# Mutating a minibinder against a TerB family protein

The target was a bacterial TerB family tellurite resistance protein, or possibly one domain of it, and the binder was an 87-residue helical miniprotein.

Target sequence: MIKRDELTKIYNLLKSTSDGNIRELELTHLITMSKNLISPYIFQTKKDFLFFASKIGFTVEDVCYDVLSKVFRKDNFGNFPTLISLFENLNKDSKNDEELNVFLAYQSLLRKITDITINELYA

Starting binder: SLFAELLAEVKKIKRIARRKGISITKIFRAIRRELKRLLRDDGLDGIDPDEVDFDDEDNPEVRRFLDQLAKAIARVAKRFGLEPFDQ

Predicted structure:
């Protein structure tokens, strides 16, 4: 179970990233937190992929980095278009309720990671 | 061993793909797809890759499977431009 102060930290990091104001250390921390959300889900979702793939040297870490490279893709201007879009959609629903925004940001990140993971594994 | 050689080749392919920004997951999926095609064409489509004992290289069926896997890896590496540099 994720703690409330971790939810707030994720929200603040996502906001900083989408605004283009995140420092390299903060970005690394957000990527690490996102990876920890991905790894158990990938293993649970595609066991047979991991079984044969690992035998020939392809790992969960490879899938994690492929997914994260799409979530944190930087365009030619240094912006994070995937995160900007995620945060814009969040703001439509609840920008004046801080506690709700924190929860929805976490759910939005998890949903985006899940959707990209499924697309990498199946498309 | 043949299997050790395959692992070394996959390690090289992953290193080049990372340098070029090519998805490792897509490379694996392409290898799996090509292997299935090669196994079908060679009459080996009854083999489940998830159940093969890669250490049992004395088994002729395992050797044939590993040969087809090596072909799949080489073909995908060529298709994605992951060939080794000049010697």

Every structure and outcome here was computed by prediction, and none was measured in an assay.

In the starting design, the binder's second helix laid Phe28 against a hydrophobic patch formed by target Phe49, Phe52, Ala53, Ile56 and Phe58. From the first helix, Lys14 and Arg18 made salt bridges to target Asp62, while binder residues 23 to 25 hydrogen-bonded to target Asp66. A long binder loop ran past target Phe52 and Lys55.

Each round mutated the current lead, the best binder so far, and was compared with it.

## Round 1: lysine 14 to arginine, aspartate 45 to glycine

Predicted affinity stayed about the same, and the starting design remained the lead. Like lysine, Arg14 bridged to target Asp62 and hydrogen-bonded to the backbone of target Gly57, though it no longer packed against target Phe58. Position 45 had no stable contact in either form.

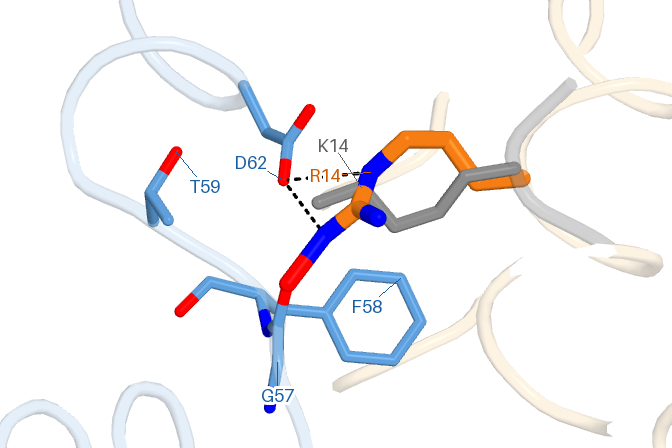
Lysine 14 to arginine near target Gly57, Phe58 and Asp62, with the old side chain gray, the new one orange and target residues blue. Here and below, any dashes link polar atoms that lie close in one sampled model; the discussion ignores those that don't recur across predictions.

## Round 2: arginine 29 to lysine, aspartate 50 to glutamate

This pair ranked level with the lead and was not kept. Lys29 still hydrogen-bonded to the backbone of target Glu120 and Ala123, but exchanged arginine's packing along the target's C-terminus for contact with target Phe49. Glu50 retained its backbone bond to target Lys55. Both mutations conserved charge, which may explain the tolerance.

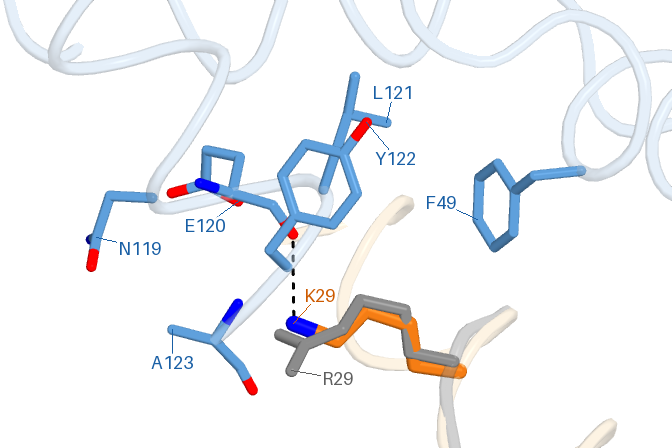
Arginine 29 to lysine, with target Phe49 and residues Asn119 to Ala123.

## Round 3: isoleucine 31 to valine, leucine 69 to methionine

No predicted gain or loss emerged, so the lead stood. The shorter Val31 lost touch with target Phe58, while flexible Met69 reached target Phe52 as well as Ile56. The two effects may have offset each other.

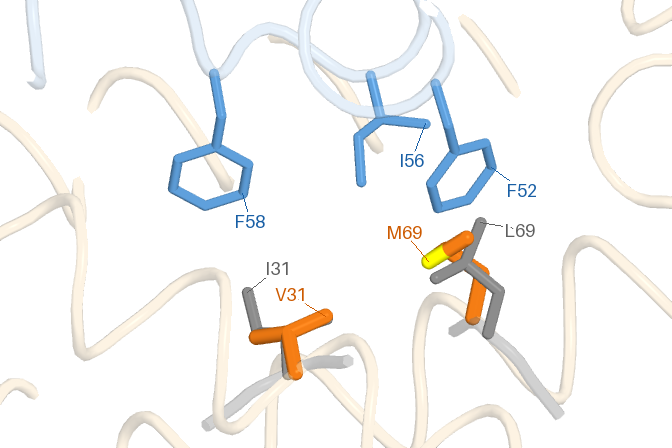
Leucine 69 to methionine and isoleucine 31 to valine, with target Phe52, Ile56 and Phe58.

## Round 4: valine 52 to alanine, phenylalanine 54 to tyrosine, leucine 69 to phenylalanine

The ranking hardly moved, and these mutations were dropped. Ala52 lost valine's backbone bond to target Lys55. Tyr54 stayed against that lysine but left target Phe52 and Ile56, both of which binder Phe69 now contacted, perhaps in compensation.

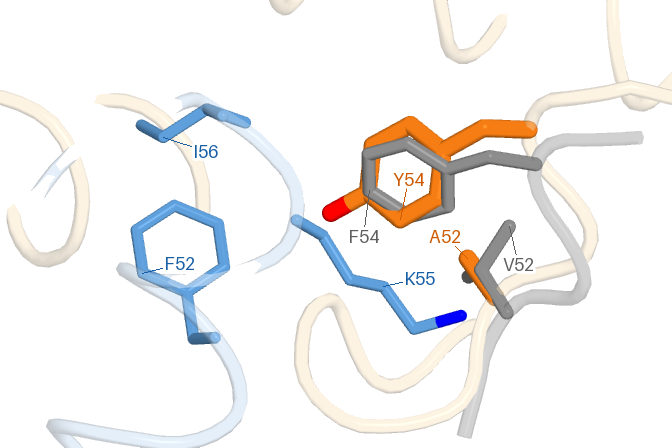
Phenylalanine 54 to tyrosine and valine 52 to alanine, with target Phe52, Lys55 and Ile56.

## Round 5: lysine 14 to alanine, phenylalanine 54 to arginine

The result was a large predicted loss, and the lead was unchanged. The binder could not be placed reliably, so any explanation is inference. Alanine cannot form lysine's salt bridge to target Asp62, and Arg54 would bring positive charge to a greasy site beside target Lys55. Either could have been responsible.

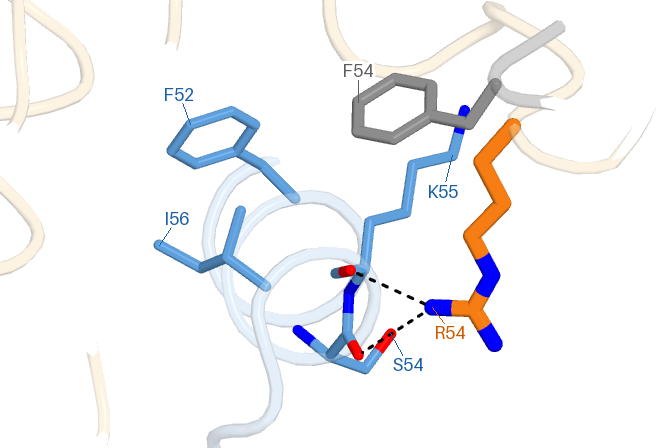
Phenylalanine 54 to arginine, with target Phe52, Lys55 and Ile56.

## Round 6: arginine 18 to histidine, aspartate 50 to asparagine, leucine 69 to methionine

This variant ranked lower and was set aside. His18, shorter and mostly uncharged, rested against target Tyr65 instead of bridging to target Asp62. Asn50 preserved the backbone bond to target Lys55, and Met69 packed as in round 3. The missing salt bridge was a plausible cause, though it was not tested alone.

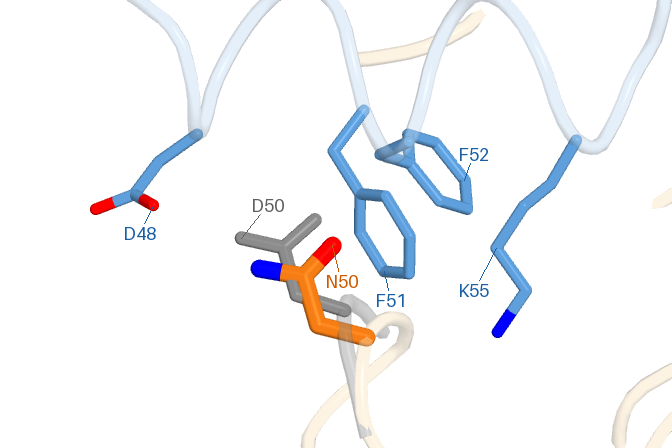
Aspartate 50 to asparagine, with target Asp48, Phe51, Phe52 and Lys55.

## Round 7: lysine 14 to arginine, serine 23 to isoleucine, phenylalanine 54 to tyrosine

Predicted affinity fell sharply, and the variant, which had no dependable modelled position, was discarded. Arg14 and Tyr54 had each been tolerated earlier, so suspicion fell on Ile23. Serine had hydrogen-bonded to target Asp66 and Glu120, which a bulky hydrocarbon side chain cannot do. An effect of the combination remained possible.

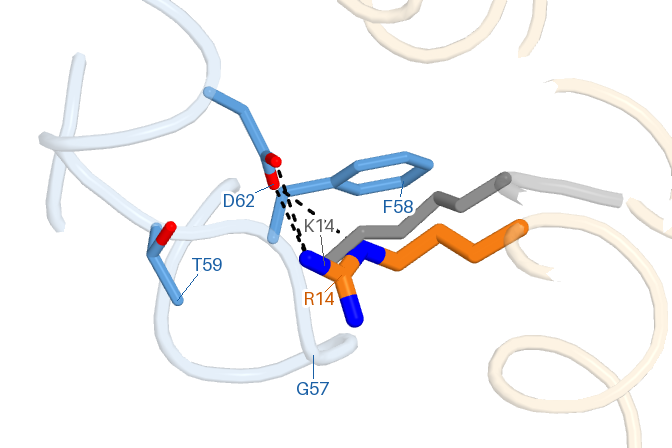
Lysine 14 to arginine, with target Gly57, Phe58 and Asp62.

## Round 8: isoleucine 24 to leucine, phenylalanine 28 to leucine

Together these were predicted to diminish binding, and neither was retained. Leu24 reproduced isoleucine's contacts with target Phe58, Asp62 and Asp66. Leu28, however, no longer reached target Phe52 or Ile56, suggesting that a broad aromatic ring filled this patch better.

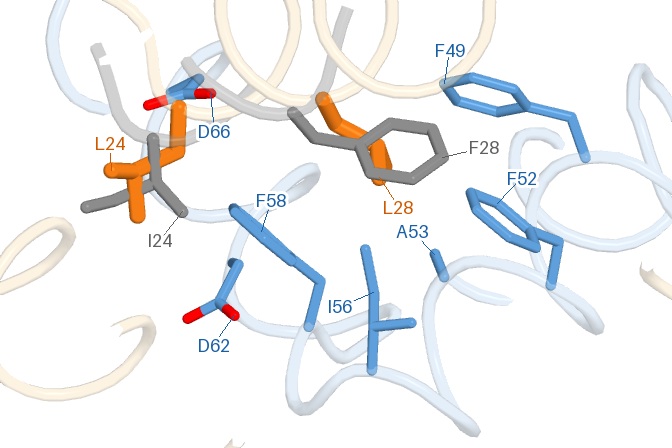
Phenylalanine 28 and isoleucine 24 each to leucine, with target Phe49, Phe52, Ile56, Phe58 and Asp66.

## Round 9: aspartate 50 to alanine, phenylalanine 54 to leucine

The design ranked about even with the lead, which stayed in place. Ala50 still bonded to target Lys55, as a bond made through the backbone needs no particular side chain. Leu54 touched only that lysine, so phenylalanine's packing against target Phe52 and Ile56 appeared dispensable.

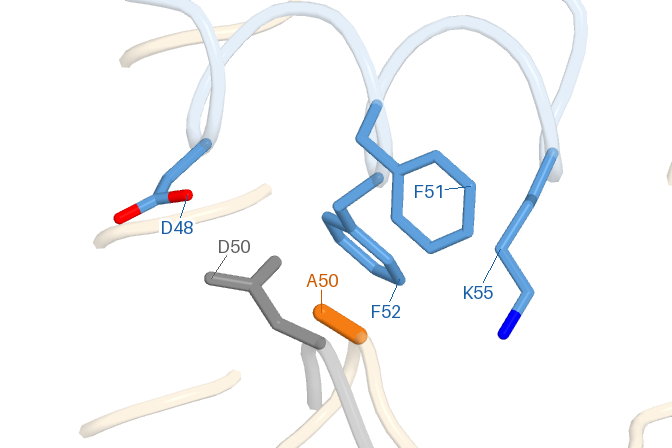
Aspartate 50 to alanine, with target Asp48, Phe51, Phe52 and Lys55.

## Round 10: phenylalanine 3 to glutamine, leucine 35 to phenylalanine

Predicted binding was essentially unchanged, and the starting design continued as lead. Position 3 only grazed target Lys55 with either residue. Phe35 packed against target Phe52 just as leucine had, with no evident benefit from the ring.

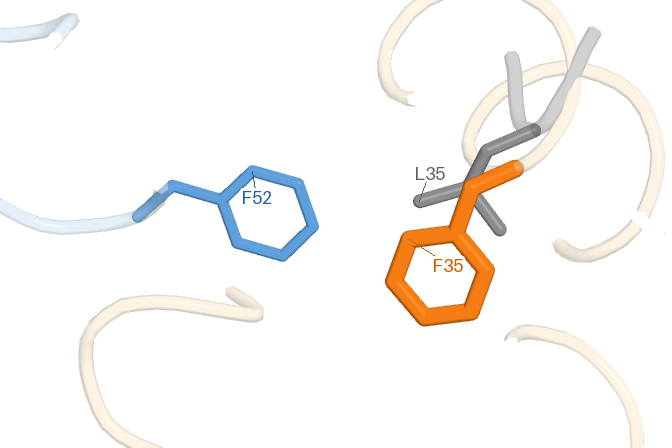
Leucine 35 to phenylalanine, with target Phe52.

## Round 11: lysine 14 to arginine, isoleucine 24 to valine, arginine 32 to tyrosine

These mutations brought a predicted gain, and the variant became the current lead. Arg32 had bridged to target Asp48 but sat near the like-charged target Lys46. Tyr32 removed that pairing, hydrogen-bonded to Asp48 and packed against target Phe49 and Phe52. Val24 kept isoleucine's contacts, and Arg14 behaved as in round 1. Tyrosine, suited to a site both aromatic and polar, seemed the likeliest contributor, although it was never isolated.

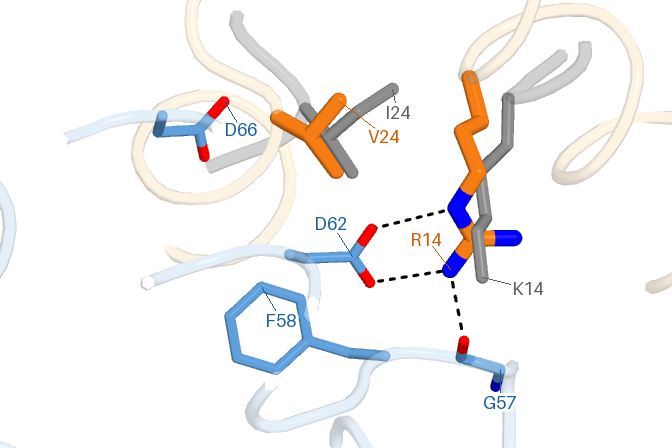
Isoleucine 24 to valine and lysine 14 to arginine, with target Gly57, Phe58, Asp62 and Asp66.

## Round 12: lysine 26 to arginine, leucine 69 to alanine

Predicted affinity rose, and both mutations joined the lead. Lys26 had merely packed against target Glu120, whereas Arg26 added a salt bridge, despite remaining near target Lys70. Ala69 still touched target Phe52, and binder Phe28 gained contact with target Ala53 and Gly57. The new bridge, the repacking or both may have helped.

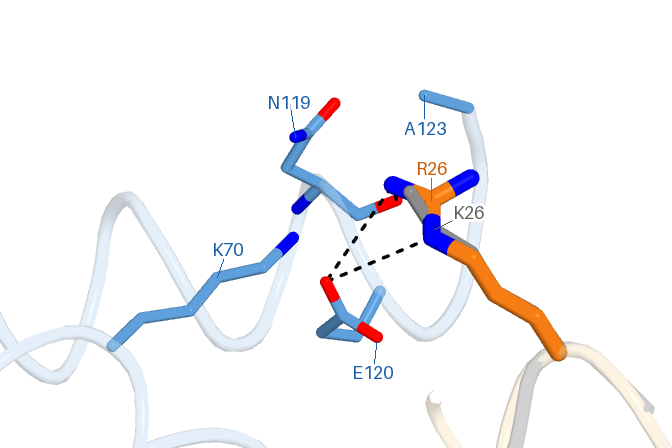
Lysine 26 to arginine, with target Lys70 and Glu120.

## Round 13: arginine 14 to lysine, phenylalanine 65 to valine

The pair ranked lower, leaving the round 12 design in front. Lys14 kept arginine's bonds to target Gly57 and Asp62. Val65 lost phenylalanine's contact with target Phe52, and binder Tyr32 lost its hydrogen bond to target Asp48. Since lysine and arginine had looked interchangeable in round 1, the smaller residue at 65 was the likelier cause.

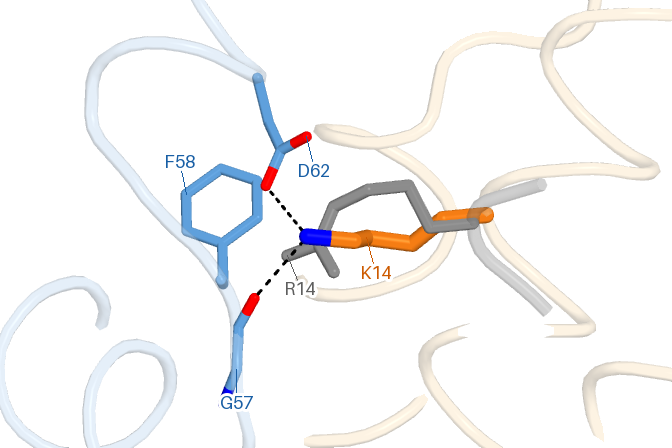
Arginine 14 to lysine, with target Gly57, Phe58 and Asp62.

## Round 14: valine 10 to leucine, isoleucine 31 to threonine, phenylalanine 65 to tyrosine

A predicted loss followed, and the lead held. Leu10 and Thr31 kept their predecessors' contacts with target Ile56 and Phe52, respectively. Tyr65 only brushed that phenylalanine, and binder Phe28 lost contact with target Ala53 and Gly57. New hydroxyl groups may have suited this hydrophobic surface poorly, but no single mutation could be blamed.

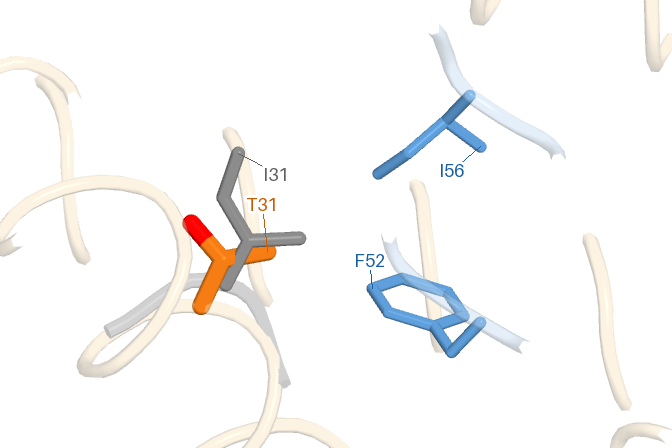
Isoleucine 31 to threonine, with target Phe52 and Ile56.

## Round 15: isoleucine 22 to phenylalanine, tyrosine 32 to lysine, alanine 69 to asparagine

This variant ranked far lower and was abandoned. With no trustworthy placement, only the old contacts offered clues. Lys32 removed the ring that had lain against target Phe49 and Phe52, and Asn69 introduced a polar group where alanine had met Phe52. Ile22 had scarcely reached target Asp66, so contacts said little about that mutation.

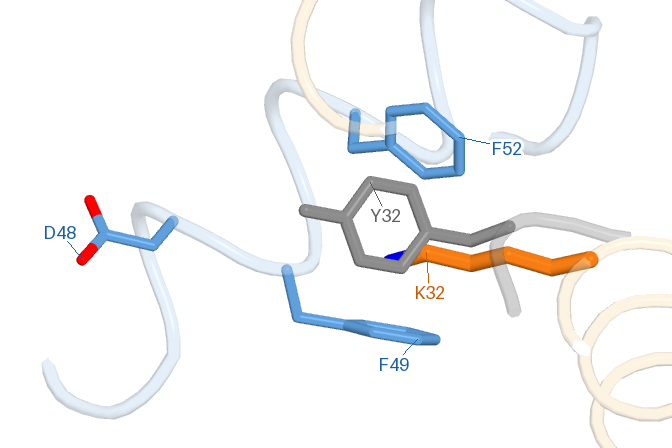
Tyrosine 32 to lysine, with target Asp48, Phe49 and Phe52.

## Round 16: phenylalanine 3 to tyrosine, proline 49 to leucine

Predicted affinity held steady, so neither mutation was adopted. Tyr3 added a hydrogen bond to the backbone of target Lys55. Leu49 packed against target Asp48, whereas proline had only skimmed target Phe52. These probably peripheral contacts brought no clear advantage.

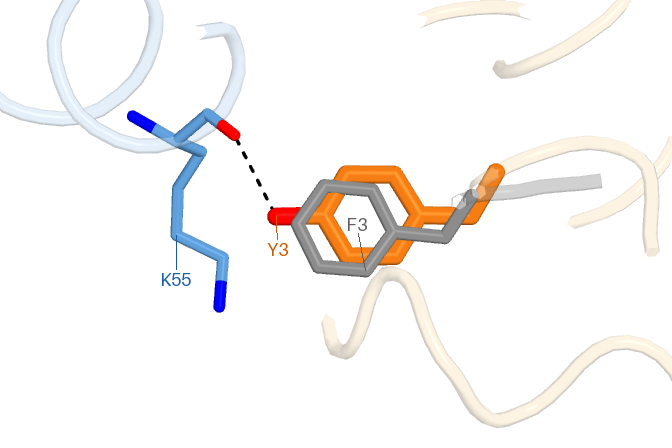
Phenylalanine 3 to tyrosine, with target Lys55.

## Round 17: arginine 14 to glycine, arginine 18 to tyrosine

These mutations were predicted to diminish binding greatly and were not kept. Neither new residue held a stable contact, so the salt bridges to target Asp62 vanished, along with the bond to target Gly57 and the packing against target Tyr65. Glycine may also have destabilized the helix. As in rounds 5 and 6, removing positive charge here accompanied a predicted loss.

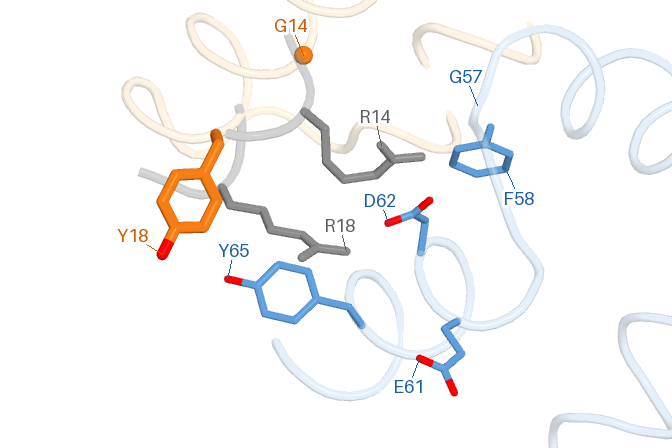
Arginine 14 to glycine and arginine 18 to tyrosine, with target Gly57, Asp62 and Tyr65.

## The final design

The round 12 design was the best overall, ranking far higher than the start with a confidently predicted interface. It carried lysine 14 to arginine, isoleucine 24 to valine, lysine 26 to arginine, arginine 32 to tyrosine and leucine 69 to alanine.

Final binder: SLFAELLAEVKKIRRIARRKGISVTRIFRAIYRELKRLLRDDGLDGIDPDEVDFDDEDNPEVRRFLDQAAKAIARVAKRFGLEPFDQ

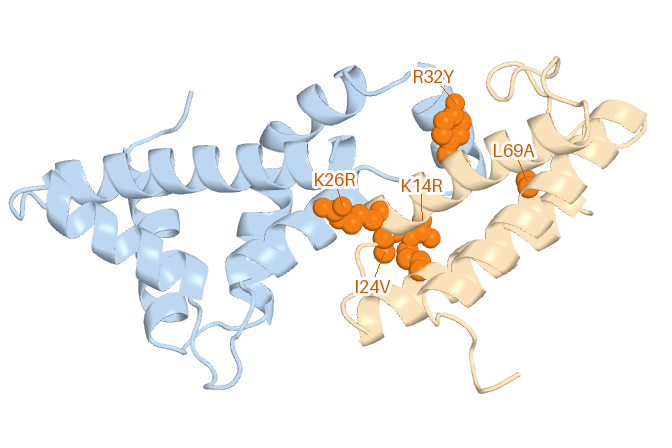
The final complex, with the target pale blue, the binder pale orange and side chains that differ from the start as orange spheres.

## What this target wants from a binder

The predictions favored hydrophobic coverage of target Phe49, Phe52, Ile56 and Phe58. The preferred binder had phenylalanine at 28 and 65, nonpolar residues at 31, 35 and 69, and tyrosine at 32, where its hydroxyl could also reach target Asp48.

Around that patch, they favored partners for the target's acidic residues: lysine or arginine at binder position 14 and arginine at 18 for Asp62, serine at 23 and threonine at 25 for Asp66, and arginine at 26 for Glu120. Either basic residue served at binder position 29, against the target's C-terminal backbone, and positions 3, 45, 49 and 50 appeared permissive.

The predictions argued against removing the charges facing target Asp62, shrinking binder residues 28 or 65, placing a bulky hydrophobe at 23, or adding charged or polar side chains at 31, 54 or 69. Because mutations always came in groups, each of these preferences remained an inference.